Student: The target is an HD domain-containing protein from Eubacteriales, possibly just one domain of it.

Target sequence: MNRVKQFINCVFAKITKKDMEFINNYLDENEKKILYKLPVYDLKHSVNVARDIYTNESEEEIKKNNLNHKEIVKSAILHDVGKIHTPLNVIDKSILVLLNNITKTKIKKYSDRNSKIYIFYNHGEEGYKILKEKGYDKEFLNIIRNHHNYKIQNKWLDILRKYDDRN

Starting minibinder: MTREEAIERIVELLGEGDGYYSEEFIKNLKKLLKYFKDSKDKELVKALKEIIKAAEEVRKKKKKKKKKKK

The predicted pose of the binder on its target:
Amino acid sequence: MNRVKQFINCVFAKITKKDMEFINNYLDENEKKILYKLPVYDLKHSVNVARDIYTNESEEEIKKNNLNHKEIVKSAILHDVGKIHTPLNVIDKSILVLLNNITKTKIKKYSDRNSKIYIFYNHGEEGYKILKEKGYDKEFLNIIRNHHNYKIQNKWLDILRKYDDRN
Amino acid sequence: MTREEAIERIVELLGEGDGYYSEEFIKNLKKLLKYFKDSKDKELVKALKEIIKAAEEVRKKKKKKKKKKK
């Protein structure tokens, strides 16, 4: 439930110069054109997730798991790009998170009739579709596609999900 | 009203576009809360309270922003 308050606070957040500099460390110009199509609140969320990973996940520990710290941070920046065509405002997201939790995902049955419910569950797949022909490794695309598919588990997804849930 | 019916009512309200958290939306959620507040479904009651609080916070902040712009 702290998640709802965090989403409300993001409504009034702006993308700062510091945020843009952080993004510049990971994305080229073409990638930024895609990313900046996100609504401000989704973009700020993605930057916050990525910054938390950058700050709190040790490069040494990630290397021990045969993973790349920079690629994980980059995947966090891009993980929600599937939302560019169906924005979810902070209240939409708050309602969807709460309904998902109290129904144990059973509101998913409304996806064919409600585009906000559809994108809530399917923005991973939509992000995959946006990125798939733009030169990303198969593993990177798998992370984007499956970040909300909890039947798929790996260490990269564990990290991404940990910080996505906090924000 | 059942839990499922309450959820369906919230799903219907979710699709109403960018006006968001209109007076009518919040009123409908408060009506649902009033109906369930003494029930055993504490999870639904907690969820309704938090959604209402979030919607009211957004409305409050939008009113301040609109007033400042004038």
């Amino acid at each position: 439930m702290n998640r709802v308050k965090q989403f409300i606070n993001c409504v009034f957040a702006k993308i700062t110069k510091k945020d843009m500099e952080f993004i510049n460390n990971y994305l080229d110009e073409n990638e930024k054109k895609i990313l900046y199509k996100l609504p401000v609140y989704d973009l700020k969320h993605s930057v916050n997730v990525a910054r938390d990973i950058y700050t709190n996940e040790s490069e040494e520990e990630i290397k021990k798991n045969n993973l790349n710290h920079k690629e994980i941070v980059k995947s966090a920046i891009l993980h929600d790009v599937g939302k560019i065509h169906t924005p979810l405002n902070v209240i939409d997201k708050s309602i969807l998170v709460l309904l998902n939790n109290i129904t144990k995902t059973k509101i998913k049955k409304y996806s064919d009739r409600n585009s906000k419910i559809y994108i809530f569950y399917n923005h991973g797949e939509e992000g995959y579709k946006i990125l798939k022909e733009k030169g990303y490794d198969k593993e990177f695309l798998n992370i984007i596609r499956n970040h909300h598919n909890y039947k798929i588990q790996n260490k990269w997804l564990d990290i991404l999900r940990k910080y996505d849930d906090r924000n | 009203m059942t839990r499922e019916e309450a959820i369906e009512r919230i799903v219907e309200l979710l699709g109403e576009g960018d006006g968001y958290y209109s007076e009518e939306f919040i009123k409908n959620l408060k009506k649902l809360l009033k109906y369930f507040k003494d029930s055993k479904d504490k999870e639904l009651v907690k969820a309704l309270k938090e959604i209402i609080k979030a919607a009211e916070e957004v409305r409050k902040k939008k009113k301040k922003k609109k007033k400042k712009k004038k």

Tutor: Every structure and binding effect here is a computed estimate, not a measurement.

Student: Take the binder mutations R3→K/I10→F/E43→D/A54→G. R3 hydrogen-bonds to the backbone of target I102, I10 meets target L99, E43 rests on target I102, and A54 grazes target V4 and I8. What is the expected outcome?

Tutor: Binding is likely impaired, so the starting design remains the incumbent. F10 adds target I95, but K3 loses the hydrogen bond and D43 has no steady partner. Glycine may also loosen helix 3, though no single mutation can be blamed.

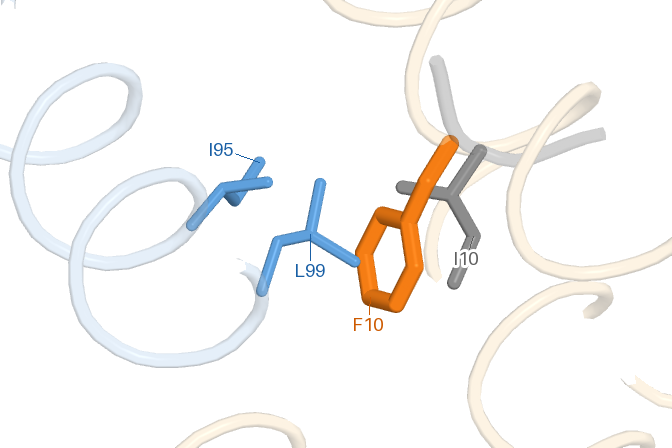
Binder I10→F beside target I95 and L99, with the old side chain gray, the new one orange and target residues blue. Here and below, any dashes link polar atoms that lie close in one sampled model; the description keeps to bonds found in a majority of the models.

Student: In helix 3, K53 has no steady contact and A54 only skims target V4 and I8. How does K53→E/A54→M alter recognition?

Tutor: Predicted recognition improves, making this the incumbent. E53 lies against target V4, and M54 reaches target V4, F7 and S94. Methionine's long, flexible side chain plausibly fills a largely nonpolar space that alanine leaves open, although E53 may contribute too.

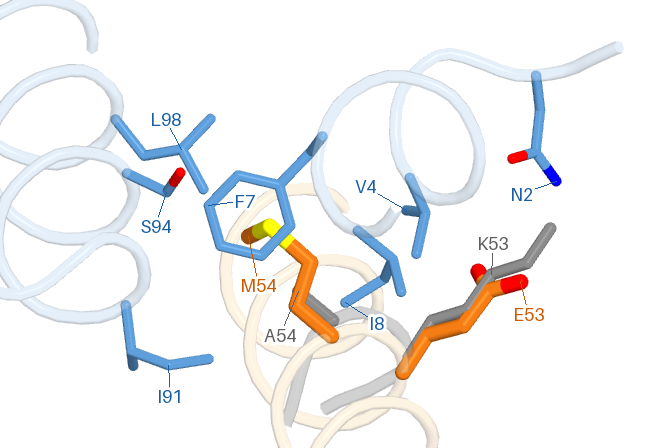
Binder A54→M and K53→E near target V4, F7 and S94.

Student: Does E5→Q/V11→I/E53→A/K61→R undermine the incumbent? E5 has no steady partner, V11 sits on target Y110 and I117, E53 on target V4, and K61 on target I8 and F12.

Tutor: No, it is predicted to keep pace, and the incumbent stays. I11 and R61 keep those packing partners, while A53 nearly lets go of target V4. That suggests the glutamate at 53 is dispensable.

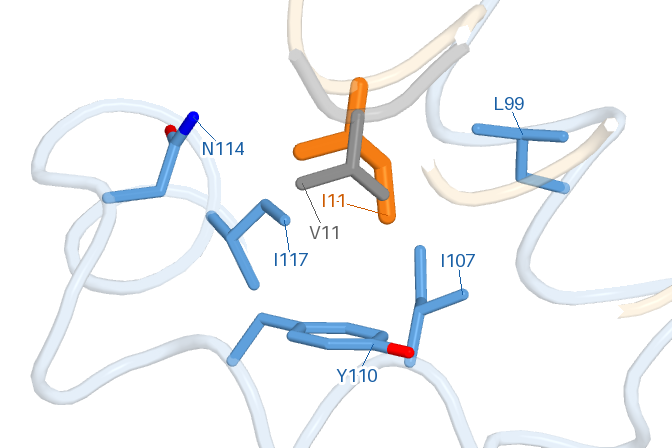
Binder V11→I beside target Y110 and I117.

Student: L14 nestles against target I95 and L96, Y21 against target I91, F25 against target I95, and E50 against target L98. Where does L14→G/Y21→F/F25→L/E50→P stand?

Tutor: Far behind the incumbent in predicted binding, with no reliable bound arrangement to inspect. Glycine removes a hydrophobic side chain from the interface, and proline tends to break helices, so either could be responsible.

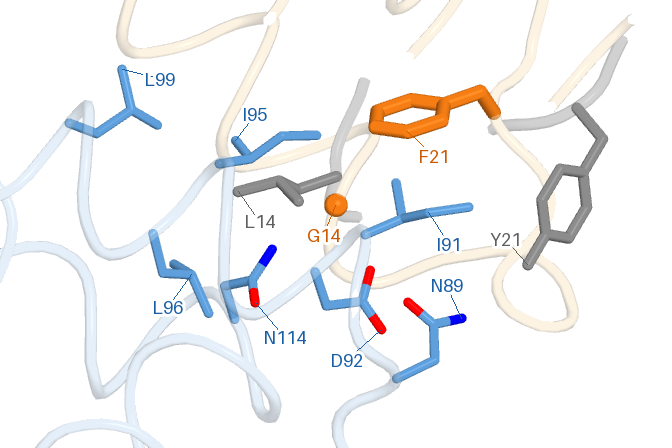
Binder L14→G and Y21→F with target I91, I95 and L96.

Student: What should I expect from E8→V/G17→Y/E50→F/M54→R? E8 hydrogen-bonds to target Y110, G17's backbone bonds to target K116, E50 touches target L98, and M54 covers target V4, F7 and S94.

Tutor: Likely weaker binding than the incumbent's. Y17 and F50 keep those contacts, but V8 cannot form the hydrogen bond, and R54 leaves methionine's patch and merely brushes target I91. A charged group probably suits that greasy spot poorly.

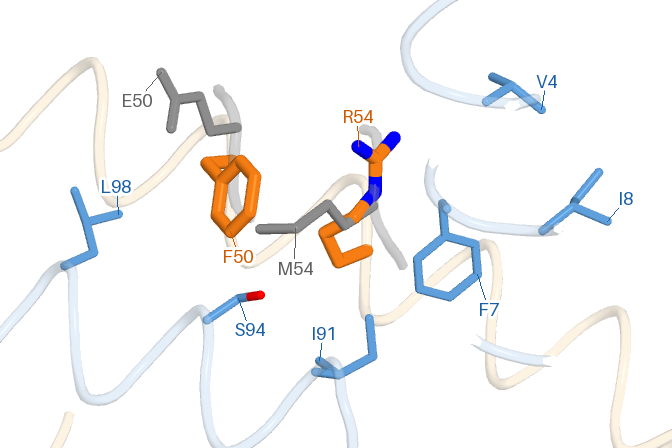
Binder M54→R and E50→F near target V4, F7, I91 and L98.

Student: I51 leans on target I95 and L98, and E53 on target V4. What does I51→Y/E53→V do to recognition?

Tutor: It worsens sharply in the prediction. V53 still meets target V4, while Y51 touches target S94 and I95 instead of I95 and L98. That small shift hardly explains the drop, but since position 53 tolerates alanine, I suspect the tyrosine is too bulky.

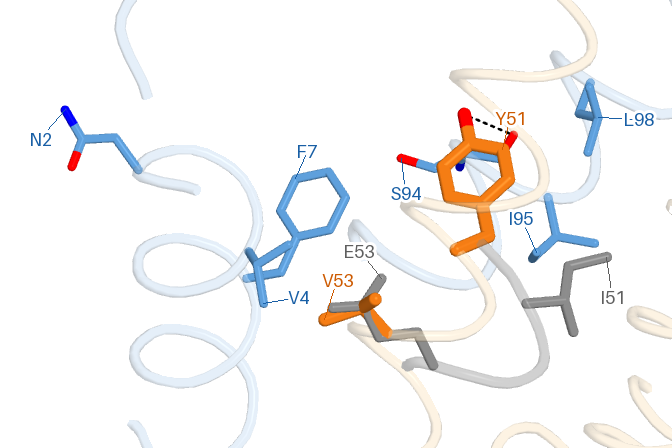
Binder I51→Y and E53→V near target V4, S94, I95 and L98.

Student: Does L14→M/A47→V/E50→Q/E57→I undercut what already works? L14 contacts target I95 and L96, A47 target I102, E50 target L98, and E57 target I8.

Tutor: No, it is predicted to build on it, and becomes the incumbent. M14 adds target D92, V47 stays on target I102, and I57 spans target F7 and I8. Q50 hydrogen-bonds to the backbone of target M1 and R3. Trading two charges for a neutral amide and a hydrocarbon may suit this largely nonpolar face, but the credit is shared.

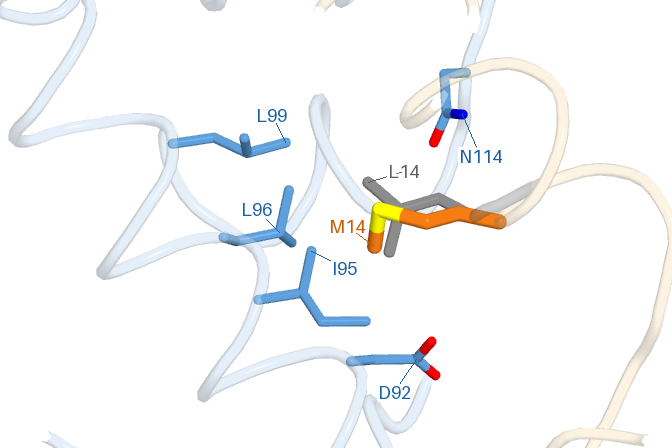
Binder L14→M among target D92, I95 and L96.

Student: I7 rests on target T103, E43 and V47 on target I102, and I51 on target I95. How does I7→V/E43→Y/V47→N/I51→Q compare?

Tutor: Its expected binding falls far behind. Y43 finds no steady partner, while N47 and Q51 put polar amides against the target's hydrophobic L98, a probable cost. V7 keeps target T103, but binder R3 loses its hydrogen bond and binder E4 its salt bridge to target K109.

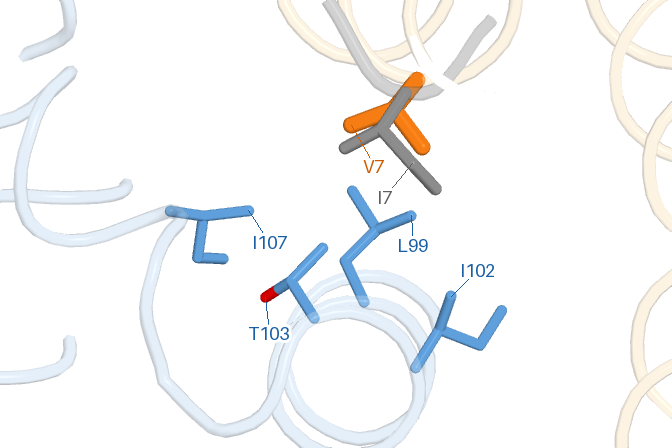
Binder I7→V near target L99, I102 and T103.

Student: Give me the outlook for V11→I/A55→G/V58→S/K63→Q. V11 contacts target Y110, N114 and I117, A55 grazes target I91, V58 meets target F7 and I91, and K63 has no steady partner.

Tutor: Binding is likely comparable, so the incumbent stays. I11 holds target Y110 and I117, while G55 and S58 make only glancing contact. The valine at 58 apparently contributes little.

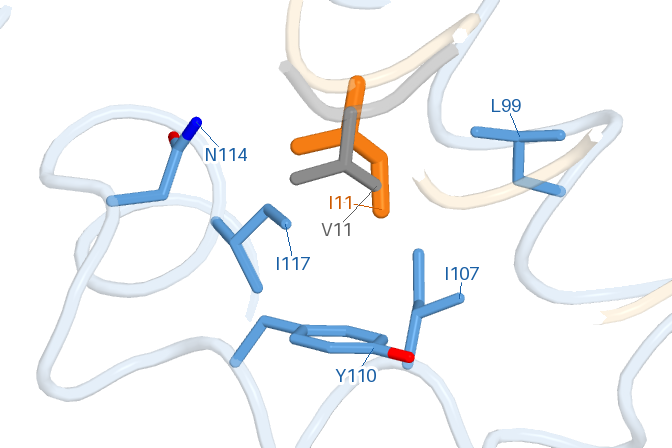
Binder V11→I near target Y110, N114 and I117.

Student: E8 lies on target Y110, F25 on target I95, and both E43 and L44 on target I102. How does E8→K/F25→I/E43→L/L44→F affect recognition?

Tutor: Predicted recognition is essentially unchanged. L43 and F44 keep target I102, and L43 adds target M1. However, I25 loses contact, and K8 brings its positive charge near target R113. Gains and losses may cancel, or these positions may matter little.

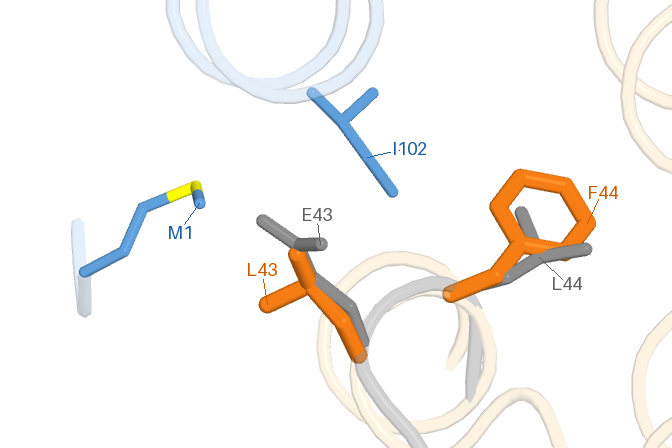
Binder E43→L and L44→F beside target M1 and I102.

Student: Does N28→E/V47→A/Q50→E/E53→K set the incumbent back? N28 has no steady contact, V47 touches target I102, Q50 bonds to the backbone of target M1 and R3, and E53 touches target V4.

Tutor: No, it keeps pace in the prediction, without displacing it. A47 and K53 retain their partners, while E50 gives up the hydrogen bonds and touches only target L98. Since this restores the starting residues at 47 and 50, the earlier gain may owe more to binder M14 or I57.

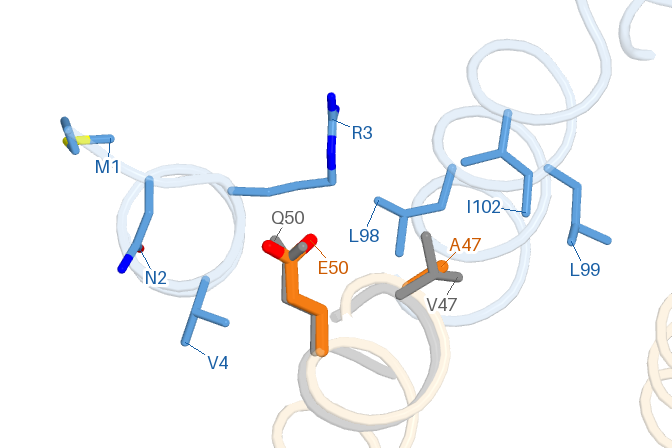
Binder Q50→E and V47→A near target M1, R3, L98 and I102.

Student: Y21 hydrogen-bonds to target D92 and covers target I91 and I95. L44 meets target I102, Q50 binds the target's N-terminal backbone, and I57 meets target F7 and I8. Where does Y21→H/L44→E/Q50→F/I57→V land?

Tutor: Behind the incumbent in modelled binding. H21 and V57 both lose steady contact, probably because they are too short. F50 exchanges its hydrogen bonds for contact with target F7, and E44 sets a charge against the target's nonpolar L98 and I102.

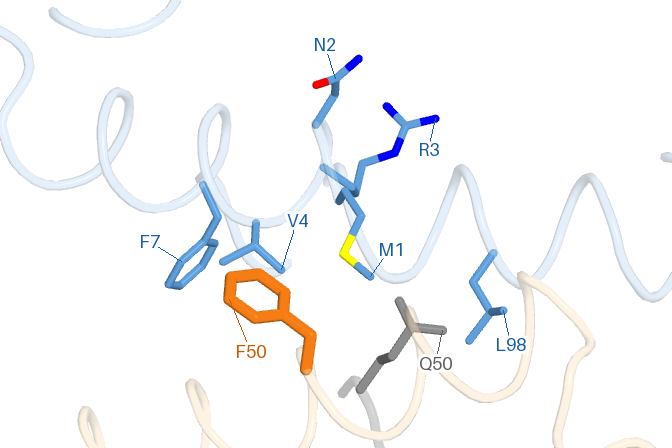
Binder Q50→F near target M1, R3, F7 and L98.

Student: What is the forecast for R3→V/E4→Q/M14→H/K61→I? R3 bonds to the backbone of target I102, E4 pairs with target K109, M14 contacts target D92, I95 and L96, and K61 bonds to the backbone of target V11.

Tutor: Binding is likely much impaired. V3 and Q4 both disengage, and I61 moves onto target F12. H14 gains a hydrogen bond to target D92, but holds a polar ring against target I95 and L96. That mismatch and helix 1's lost polar links are plausible causes.

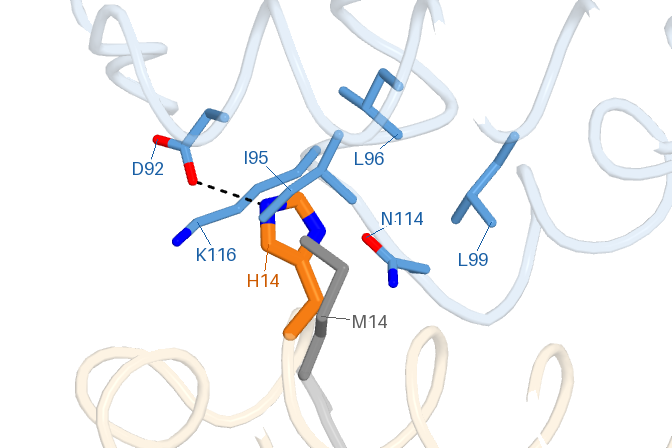
Binder M14→H beside target D92, I95, L96 and K116.

Student: V11 touches target Y110, N114 and I117, K46 grazes target M1, K61 bonds to target V11, and K62 has no steady partner. How does V11→I/K46→D/K61→I/K62→N change recognition?

Tutor: It improves in the prediction, giving a new incumbent. I11 sits on target Y110 and I117, I61 rests on target F12, and D46 and N62 hardly engage. I11 has appeared in variants that only tied, so the gain may come from nonpolar contact at 61, or from shedding lysines opposite a lysine-rich target.

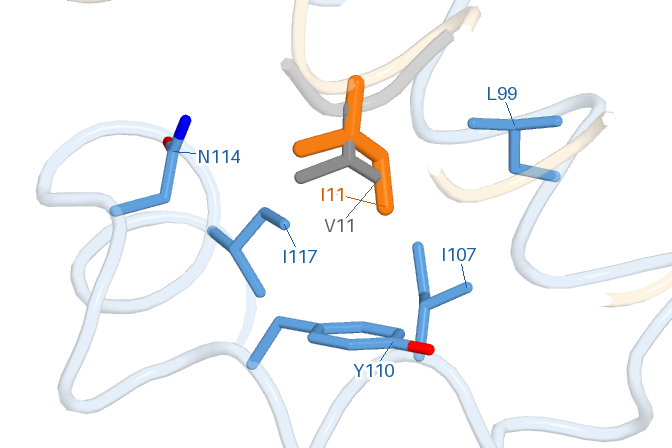
Binder V11→I next to target L99, Y110 and I117.

Student: Does I11→D/Q50→T erode the incumbent's hold? I11 lies against target Y110 and I117, and Q50 bonds to the backbone of target M1 and R3.

Tutor: Yes, predicted binding suffers badly, and no dependable pose emerges. Losing Q50's hydrogen bonds has been tolerated before, so the likelier cause is aspartate, whose charge would be costly to bury between an aromatic ring and an isoleucine.

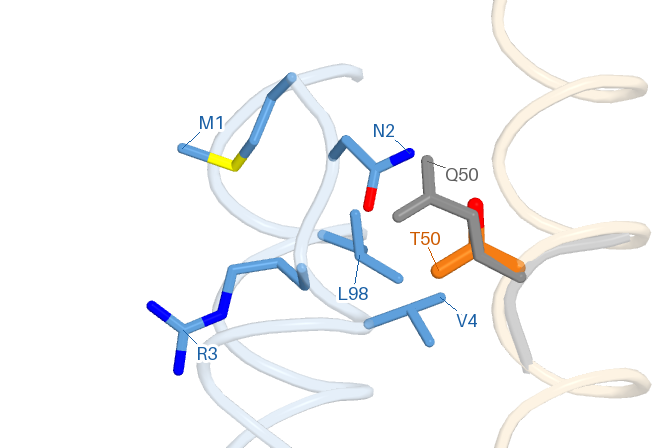
Binder Q50→T, laid onto the incumbent's pose, near target M1, R3 and L98.

Student: R3 bonds to the backbone of target I102, and the backbone of loop residue G15 bonds to target N114. Where does R3→K/G15→F stand?

Tutor: Level in predicted binding, so the incumbent stays. K3 only brushes target I102, while F15 lies against target N114 and K116. The new packing may offset the lost hydrogen bond at 3, or neither may count for much.

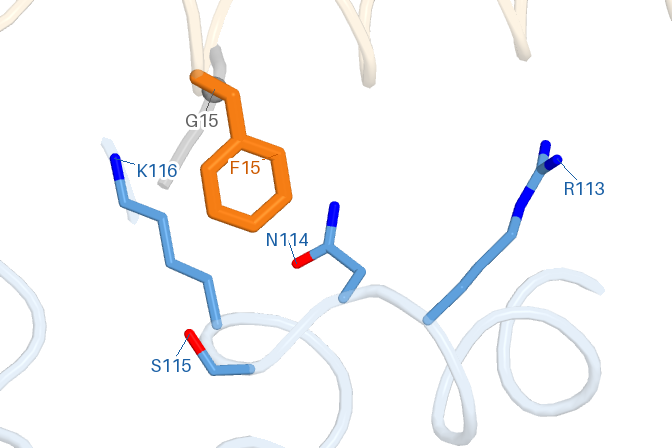
Binder G15→F beside target N114 and K116.

Student: E43 now just grazes target I102, and V58 contacts target F7 and I91. What outcome do you expect from E43→D/V58→D?

Tutor: Binding is likely improved, and this becomes the incumbent. D43 and D58 scarcely touch the target, though binder M54 gains target R3 and binder I61 gains target V11. The contacts don't clearly explain the result; extra negative charge may complement the basic target.

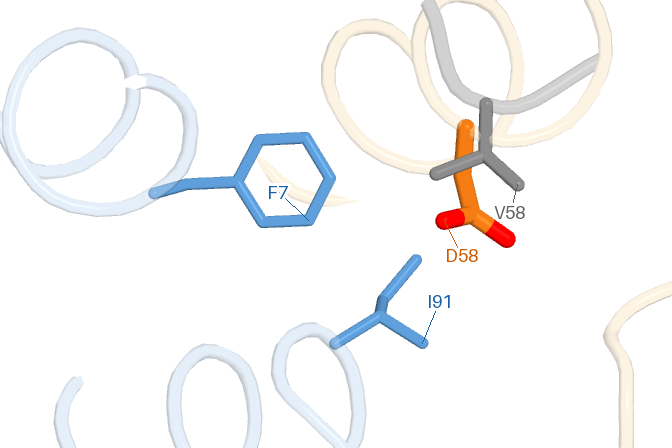
Binder V58→D near target F7 and I91.

Student: Which design is best overall?

Tutor: That last variant, which is predicted to bind far better than the start and has a confidently modelled interface. It carries V11→I/L14→M/E43→D/K46→D/A47→V/E50→Q/K53→E/A54→M/E57→I/V58→D/K61→I/K62→N.

Final sequence: MTREEAIERIIELMGEGDGYYSEEFIKNLKKLLKYFKDSKDKDLVDVLKQIIEMAEIDRKINKKKKKKKK

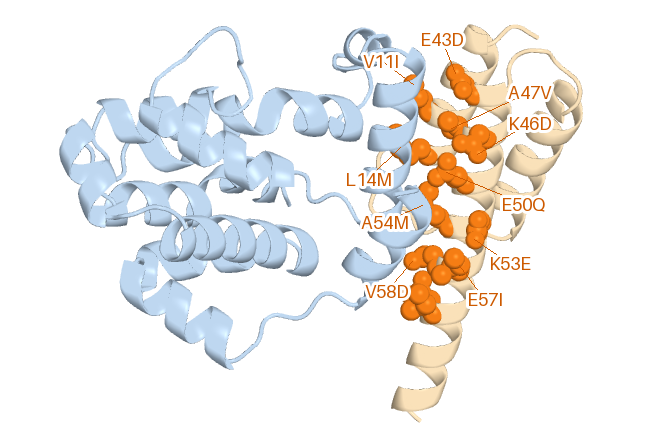
The final complex, with the target pale blue, the binder pale orange and side chains that differ from the start as orange spheres.

Student: So what does this target want from a binder?

Tutor: The predictions favor nonpolar side chains along two helices, though mutations tested together leave individual roles uncertain. Helix 1 wants valine or isoleucine at 11 for target Y110 and I117, and methionine or leucine at 14 for target I95 and L96. Helix 3 wants isoleucine at 51 for target I95, methionine at 54 for target V4, F7 and S94, and isoleucines at 57 and 61 for target F7, V11 and F12.

Around that core, the favored designs keep binder E4 paired with target K109, E8 bonded to target Y110, and Y21 bonded to target D92. Binder positions 43, 53 and 58 are more forgiving and accept acids. The predictions argue against charge at 11 or 54, glycine or histidine at 14, tyrosine or glutamine at 51, and proline within helix 3.